A glutamate set in a strand, with leucines for neighbours, was the most distinctive residue of this site on the head-tail adaptor protein from Brevundimonas. The binder was a nanobody, numbered here sequentially along its chain, as is the target. All the structures and outcomes below came from computer predictions, and none was measured in an experiment.

Target sequence: MTMADREARMLDAIYRVYGLQALWTPAAAGPVTTPVVRYQTQDDVAGLGQSEILMRSEVLFWRASDEQRPTDPGQGDLVEVTRPSGALFSYRVLSDPRLEPEGLEWRCVVQLLTV

Starting nanobody: QVQLVESGGGPVEAGGSLRLSCAASGRTSDIYLMAWFRQAPGKEREFLSVLSWATGFASIADSVKGRFTMSRDPAKITVYLQMNGLKPEDTAVYYCAAATESGLEGNVDEEDYYDWGQGTQVTVSS

The two are predicted to dock like this:
Amino acid sequence: MTMADREARMLDAIYRVYGLQALWTPAAAGPVTTPVVRYQTQDDVAGLGQSEILMRSEVLFWRASDEQRPTDPGQGDLVEVTRPSGALFSYRVLSDPRLEPEGLEWRCVVQLLTV
Amino acid sequence: QVQLVESGGGPVEAGGSLRLSCAASGRTSDIYLMAWFRQAPGKEREFLSVLSWATGFASIADSVKGRFTMSRDPAKITVYLQMNGLKPEDTAVYYCAAATESGLEGNVDEEDYYDWGQGTQVTVSS
């Protein structure tokens, strides 16, 4: 078993627990896809003079191996995500997605669409 | 205001299937979400499913996942609840609901929906 195989198995387990069914609708022309995503908030601390500011980002991840991954995802895309409660939430992609250093997951920053 | 009319309920044997319909009229261009709920005698109204009107993407409550599916026909301005493998515990009045604003906080609680149908009775015999 290679190191890559071990990491993929670890991600299988993570997505089994935290994976959320989604619908990804590109802002530009392109196919609608149905990836499985995981959602996180990430808190960062930034220095501003002698004070610290807590910055919170909403982030979606999806597997590079997902057959339903978005084809050419980018800023402005709509991502509708189911939650374990059955709720359906809509997000706008705020930045172009980036491949994580291990090459196994993509990530992007999103914003929850509200009134 | 959106008017909602459910249909397709009735008696069915355990293990059977029904498809409920909910036709919308009125200010239907304002519809953001459509949902199905049910209420058994003496119980609180239970969330079953929600659908994004713009895309047709739906989420199903875990309690009925695998047996119930939700879909829409945009030409008829109608949503459906396909119910398979029905059990006596599924006996209830089934309600269709609509939310007409984007960005609702949550969408699994009855308080998130302002327009409701009168309901259709489903009775599952053993």

That glutamate was the target's Glu80, and at the start it took hydrogen bonds from Ser52 and Thr55 in the nanobody's CDR2. Thr55 also rested against the target's Leu23, while Phe57 covered Ala22, Leu23, Glu80 and Thr82. The binder's Phe47, Val50, Ser59 and Val108 met the target stretch from Gly86 to Leu88. Its Tyr32 hydrogen-bonded to the target's Ser90, and its Ser102 made a backbone hydrogen bond with the target's Val115. Each design was built on the best one so far, the incumbent, and compared with it.

The first design combined Ala58Ser in CDR2 with Ser102Tyr in CDR3, and it was predicted to strengthen binding. Position 58 only grazed the target's Thr82 and Leu88, before and after. At 102, the serine's backbone bond to Val115 gave way to a tyrosine lying against the target's Ser90, Leu113 and Thr114, and the binder's Tyr32 lost its bond to Ser90. A broad ring can cover surface that serine cannot reach, so Tyr102 was the likelier contributor, though it was not tested alone. Both mutations were carried forward.

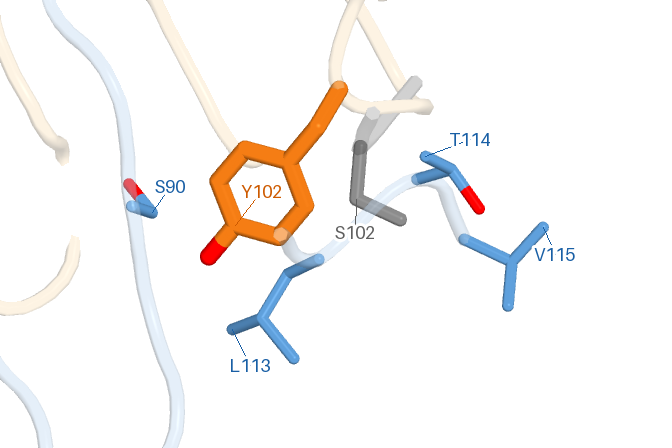
Ser102Tyr beside the target's Ser90, Leu113, Thr114 and Val115, with the old side chain in gray, the new one in orange and target residues in blue. Each close-up shows one of several predicted models, with close polar atoms joined by dashes; only those that persist from model to model count as bonds in the text.

Phe57Tyr with Tyr102Met scored far below the incumbent. In CDR2, Tyr57 hydrogen-bonded to the backbone of the target's Gln21 and touched Leu88, but gave up the phenylalanine's contact with Thr82. Met102 kept only Leu113 from the patch the tyrosine had covered. Elsewhere, the binder's Glu101 reached the target's Val115, while its Asp62 came away from Pro84. The new hydrogen bond apparently could not pay for the lost packing, and the design was dropped.

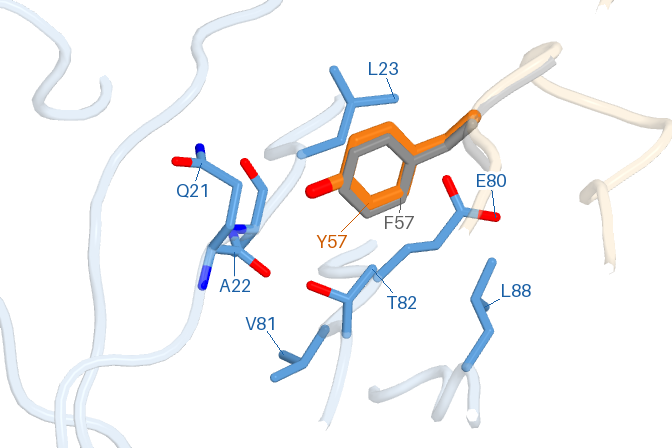
Phe57Tyr with the target's Gln21, Ala22, Leu23, Glu80, Thr82 and Leu88.

Two CDR2 mutations, Thr55Tyr and Phe57Leu, were together predicted to destabilize the complex severely. The variant could not be placed on the target with confidence, so there were no new contacts to read. Both original residues had touched the target's Leu23 and Glu80. Plausibly, tyrosine could not reproduce threonine's short reach to the carboxylate, and leucine could not replace a flat aromatic face.

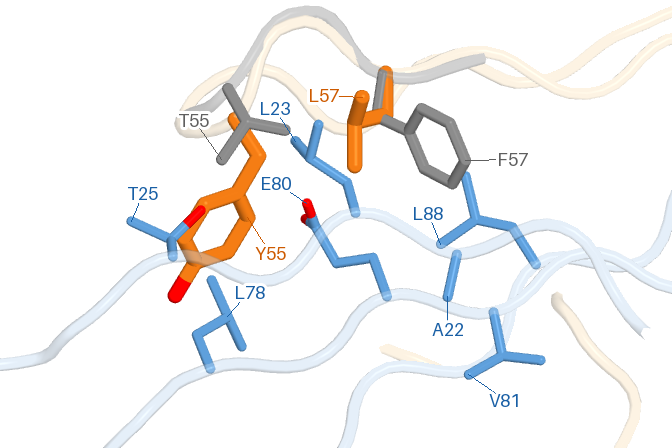
Thr55Tyr and Phe57Leu laid onto the incumbent's pose, near the target's Leu23, Thr25, Leu78 and Glu80.

Gly106Glu and Val108Ile, both in CDR3, were predicted to weaken binding. Gly106 had formed a backbone-to-backbone hydrogen bond with the target's Leu88, whereas the glutamate merely brushed Ser85, Ala87 and Phe89. The binder's Asn107 bonded to the Leu88 backbone instead, and Ile108 added the target's Ser85 to the valine's contact with Ala87. Further off, the binder's Asp62 left Pro84 and its Tyr102 left Ser90. Glycine allows close approaches and backbone angles that other residues resist, so replacing it may have shifted the loop.

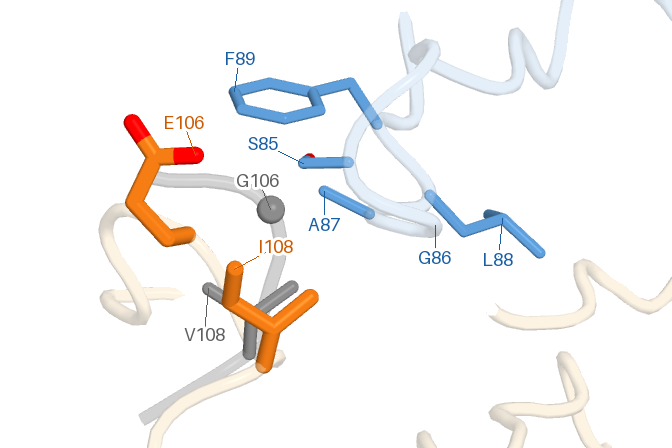
Gly106Glu and Val108Ile along the target stretch from Ser85 to Phe89.

A design carrying Phe57Ile, Tyr102Leu and Gly106Ala came out far below the incumbent, with no reliable docking arrangement. It exchanged both aromatic rings for aliphatic side chains and added a methyl group where the binder's backbone had met the target's Leu88. Hydrophobicity alone evidently did not preserve the interface, but the cost could not be divided among the three mutations.

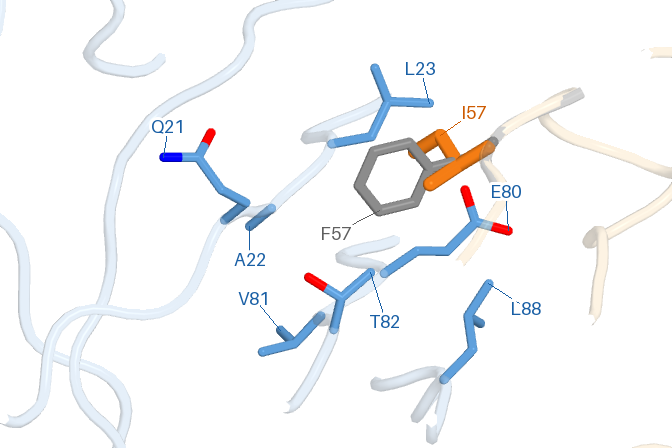
Phe57Ile laid onto the incumbent's pose, among the target's Gln21, Ala22, Leu23, Glu80 and Thr82.

Pairing Gly106Ser with Val108Phe was predicted to weaken binding greatly, and the model could not settle on a position for the nanobody. Even serine might have disturbed the glycine's backbone bond to the target's Leu88. Phenylalanine might also have been too bulky for the spot where valine had rested on the target's Ala87. Either would fit the result.

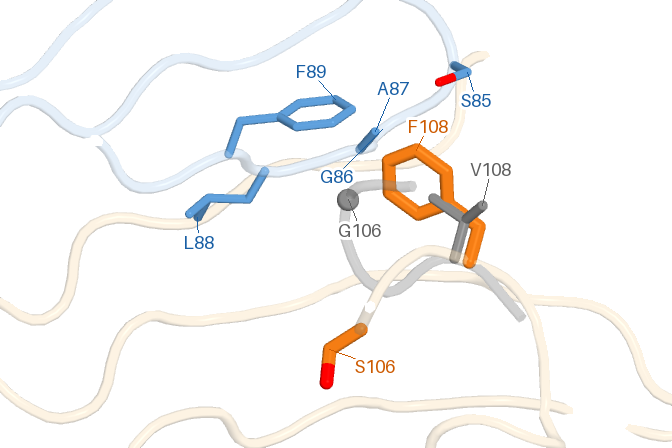
Gly106Ser and Val108Phe laid onto the incumbent's pose, next to the target's Gly86, Ala87, Leu88 and Phe89.

Ser58Asp plus Tyr102Asn scored below the incumbent. Asp58 stayed at the fringe of the target's Thr82 and Leu88, as the serine had. Asn102 made a hydrogen bond to the backbone of the target's Leu113, and the binder's Tyr32 recovered its bond to Ser90, but the ring's packing against Ser90, Leu113 and Thr114 was gone. This suggested that covering the patch mattered more than adding polar bonds, although the new charge at 58 could also have cost something.

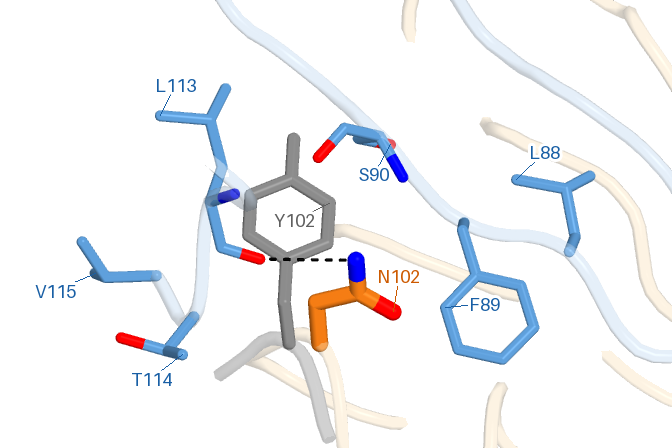
Tyr102Asn with the target's Ser90, Leu113, Thr114 and Val115.

Ser59Gly in CDR2 and Glu101Lys in CDR3 were predicted to stabilize the complex. Ser59 had sat against the target's Thr82, Gly86 and Leu88 and hydrogen-bonded to the Gly86 backbone, while the glycine hardly met any of them. However, the binder's Phe57 now reached the target's Val81, and its framework Lys65 bonded to the backbone of Pro84. Removing a side chain may have let this face settle more favorably. Position 101 only skimmed the target's Thr114 with either charge, so contacts did not explain any effect there, though lysine might suit a target that is acidic overall. This design became the incumbent.

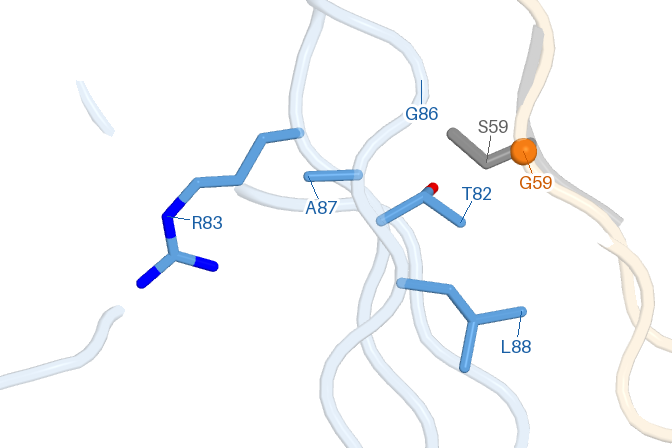
Ser59Gly opposite the target's Thr82, Gly86, Ala87 and Leu88.

The combination of Val50Asn, Ser52Gln and Glu105Phe scored far below the incumbent and yielded no trustworthy pose. Val50 in CDR2 had made a nonpolar contact with the target's Leu88, a poor setting for an amide. Ser52 had hydrogen-bonded to the target's Glu80, and glutamine may have been too long to do the same. Glu105 in CDR3 had been only marginally near the target's Ala87 and Phe89, making the CDR2 mutations the more natural suspects.

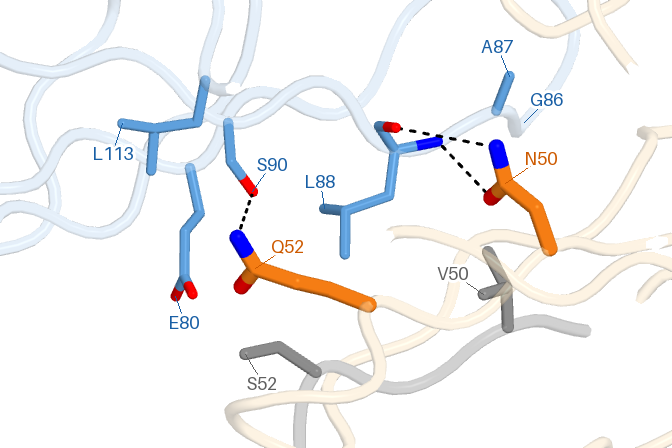
Val50Asn and Ser52Gln near the target's Glu80 and Leu88.

Tyr32Arg in CDR1, together with Glu105Tyr and Val108Ile in CDR3, was predicted to strengthen binding. The direct contacts explained little: Arg32 mostly gave up the tyrosine's contact with the target's Val115, Tyr105 only grazed Phe89, and Ile108 lay on Ala87 as valine had. Nearby, though, the binder's Tyr102 gained a backbone-to-backbone bond with the target's Thr114, and its Asn107 bonded to the Leu88 backbone. CDR3 may therefore have been better seated, and the net charge had again moved in the positive direction. All three mutations were kept. Isoleucine's presence here also pointed to Gly106Glu as the likelier problem in their earlier pairing.

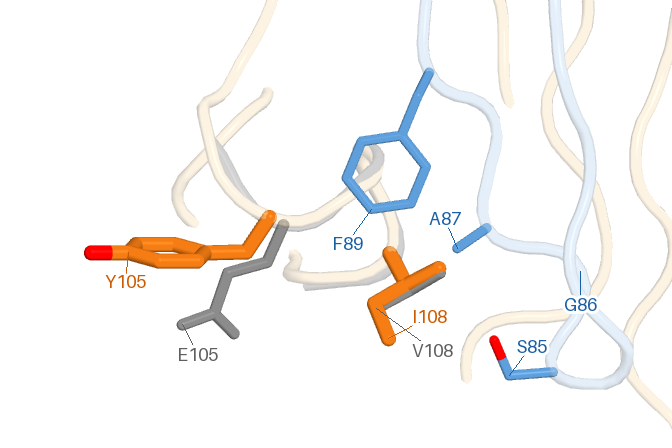
Glu105Tyr and Val108Ile beside the target's Ser85, Gly86, Ala87 and Phe89.

With Thr55Tyr and Ile108Met, the design scored below the incumbent. Tyr55 lay against the target's Thr25 and Leu78, abandoning the threonine's contact with Leu23 and its hydrogen bond to Glu80. Met108 spread across the target's Ser85, Gly86 and Ala87, and the binder's Ser52 and Phe57 both picked up Leu88. These additions did not bring a better result, perhaps because the carboxylate had lost a well-placed partner.

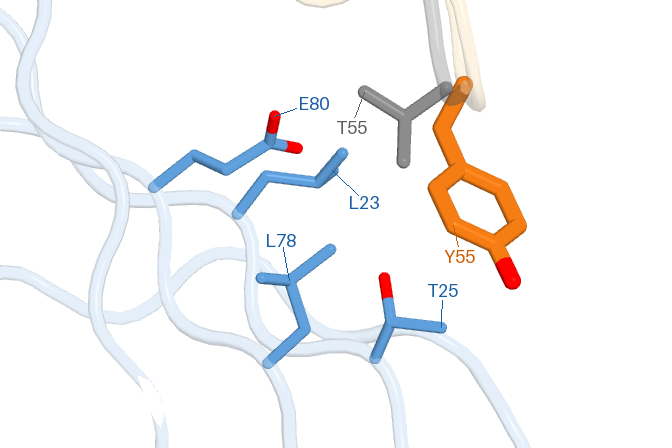
Thr55Tyr with the target's Leu23, Thr25, Leu78 and Glu80.

Phe57Tyr and Tyr102Asp were predicted to destabilize the complex heavily, leaving its geometry uncertain. Phe57 had been covering the target from Gln21 to Leu23 and from Glu80 to Thr82, where an extra hydroxyl may have fitted poorly. Aspartate put a short, charged group in place of the ring that had spanned the target's Ser90 and Leu113 through Val115. As before, Phe57Tyr came with the loss of Tyr102, so its own effect remained unknown.

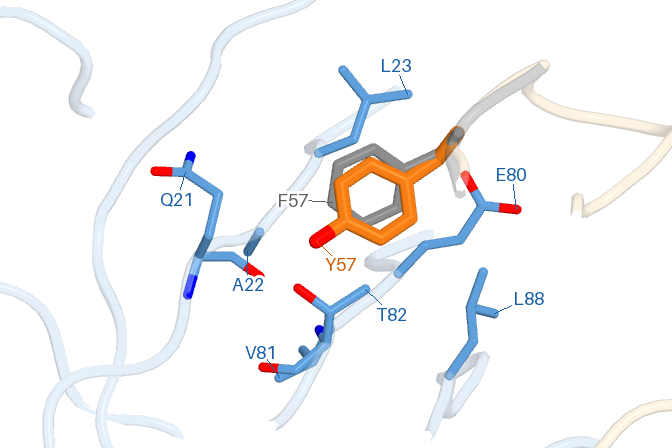
Phe57Tyr laid onto the incumbent's pose, by the target's Gln21, Ala22, Leu23, Glu80, Val81 and Thr82.

Gly59Ser, Tyr102Ser and Gly106Gln together fell far below the incumbent's score. Ser59 regained its old contacts, including the bond to the target's Gly86 backbone, while the binder's Phe57 lost Val81 and its Lys65 lost Pro84. That mirrored the earlier changes and supported a link between Gly59 and those neighbouring contacts. Ser102 scarcely reached the target's Leu113 through Val115, and Gln106 held no stable contact. The binder's Val50 also left Leu88. New contacts from its Phe57 to Leu88 and its Asn107 to Ala87 evidently did not compensate.

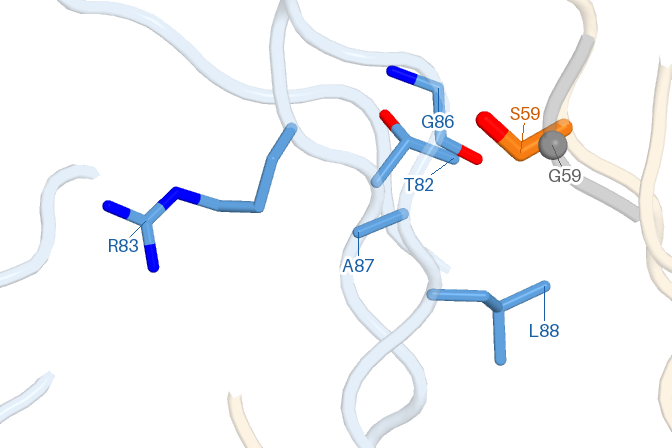
Gly59Ser facing the target's Thr82, Gly86, Ala87 and Leu88.

Thr55Phe alongside Tyr105Phe was predicted to weaken binding sharply, and no dependable pose emerged. Tyr105 had been only lightly in touch with the target's Phe89, so losing its hydroxyl seemed the smaller change. Phe55 had no side-chain donor for the target's Glu80, which made it the likelier cause, in line with the two designs containing Tyr55.

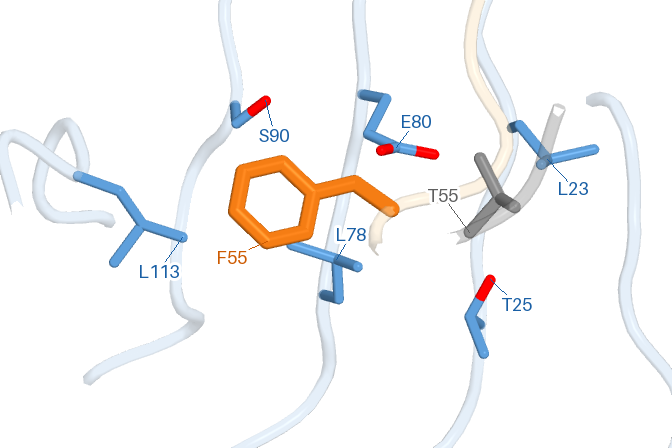
Thr55Phe laid onto the incumbent's pose, close to the target's Leu23, Thr25, Leu78 and Glu80.

Gly59Ala with Gly106Arg scored far below the incumbent, again without a convincing placement on the target. Alanine added bulk opposite the target's Thr82, Gly86 and Leu88, and arginine put a long side chain at the backbone contact with Leu88. Large or small, every replacement for Gly106 had appeared in a losing design, which suggested a need for glycine itself, although each had come with other mutations.

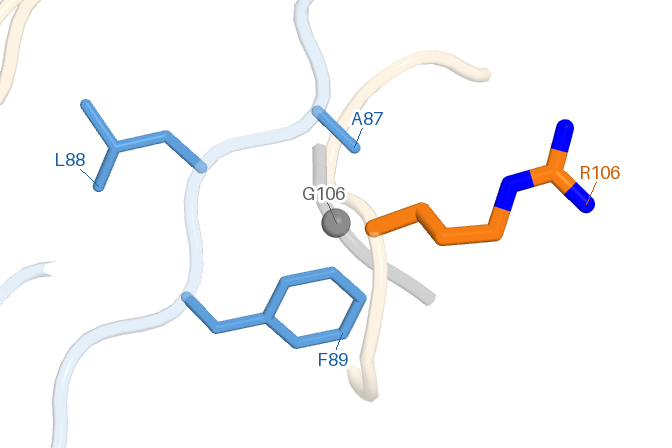
Gly106Arg laid onto the incumbent's pose, against the target's Ala87, Leu88 and Phe89.

The best design overall was thus the one that introduced Tyr32Arg, Glu105Tyr and Val108Ile, on top of Ala58Ser, Ser102Tyr, Ser59Gly and Glu101Lys. It scored far above the starting nanobody, and its interface was predicted with confidence.

Final nanobody: QVQLVESGGGPVEAGGSLRLSCAASGRTSDIRLMAWFRQAPGKEREFLSVLSWATGFSGIADSVKGRFTMSRDPAKITVYLQMNGLKPEDTAVYYCAAATKYGLYGNIDEEDYYDWGQGTQVTVSS

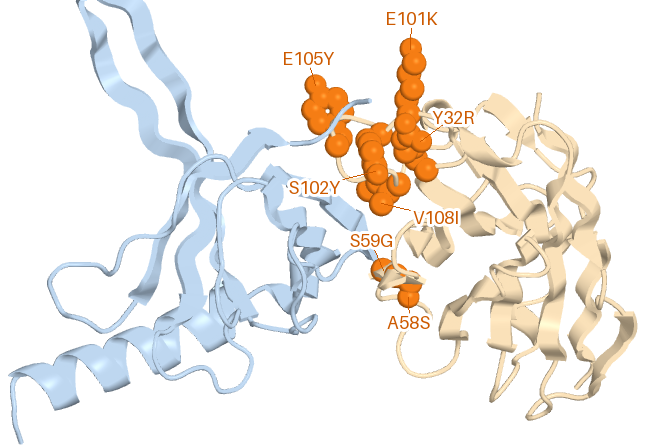
The whole final complex, with the target in pale blue, the binder in pale orange and the side chains that differ from the start as orange spheres.

For this target, the predictions favored short hydroxyl side chains at binder positions 52 and 55 to meet the target's Glu80, with Phe57 covering the strands around Leu23 and Thr82. They favored a second ring, the binder's Tyr102, over the target's Ser90 and Leu113 through Val115. Around the target's Pro84 to Leu88, the preferred binder had glycines at 59 and 106, modest branched hydrophobic residues at 50 and 108, packing from Phe47 and Asp62, and bonds to the target backbone from Lys65 and Asn107. Binder positions 32, 58, 101 and 105 ended up peripheral, with a possible but unproven benefit from less negative charge. Since no mutation was tested alone, the cautions are inferences too: the predictions argued against aromatics at binder position 55, any side chain at 106, and trading away either Phe57 or Tyr102, even for a new hydrogen bond.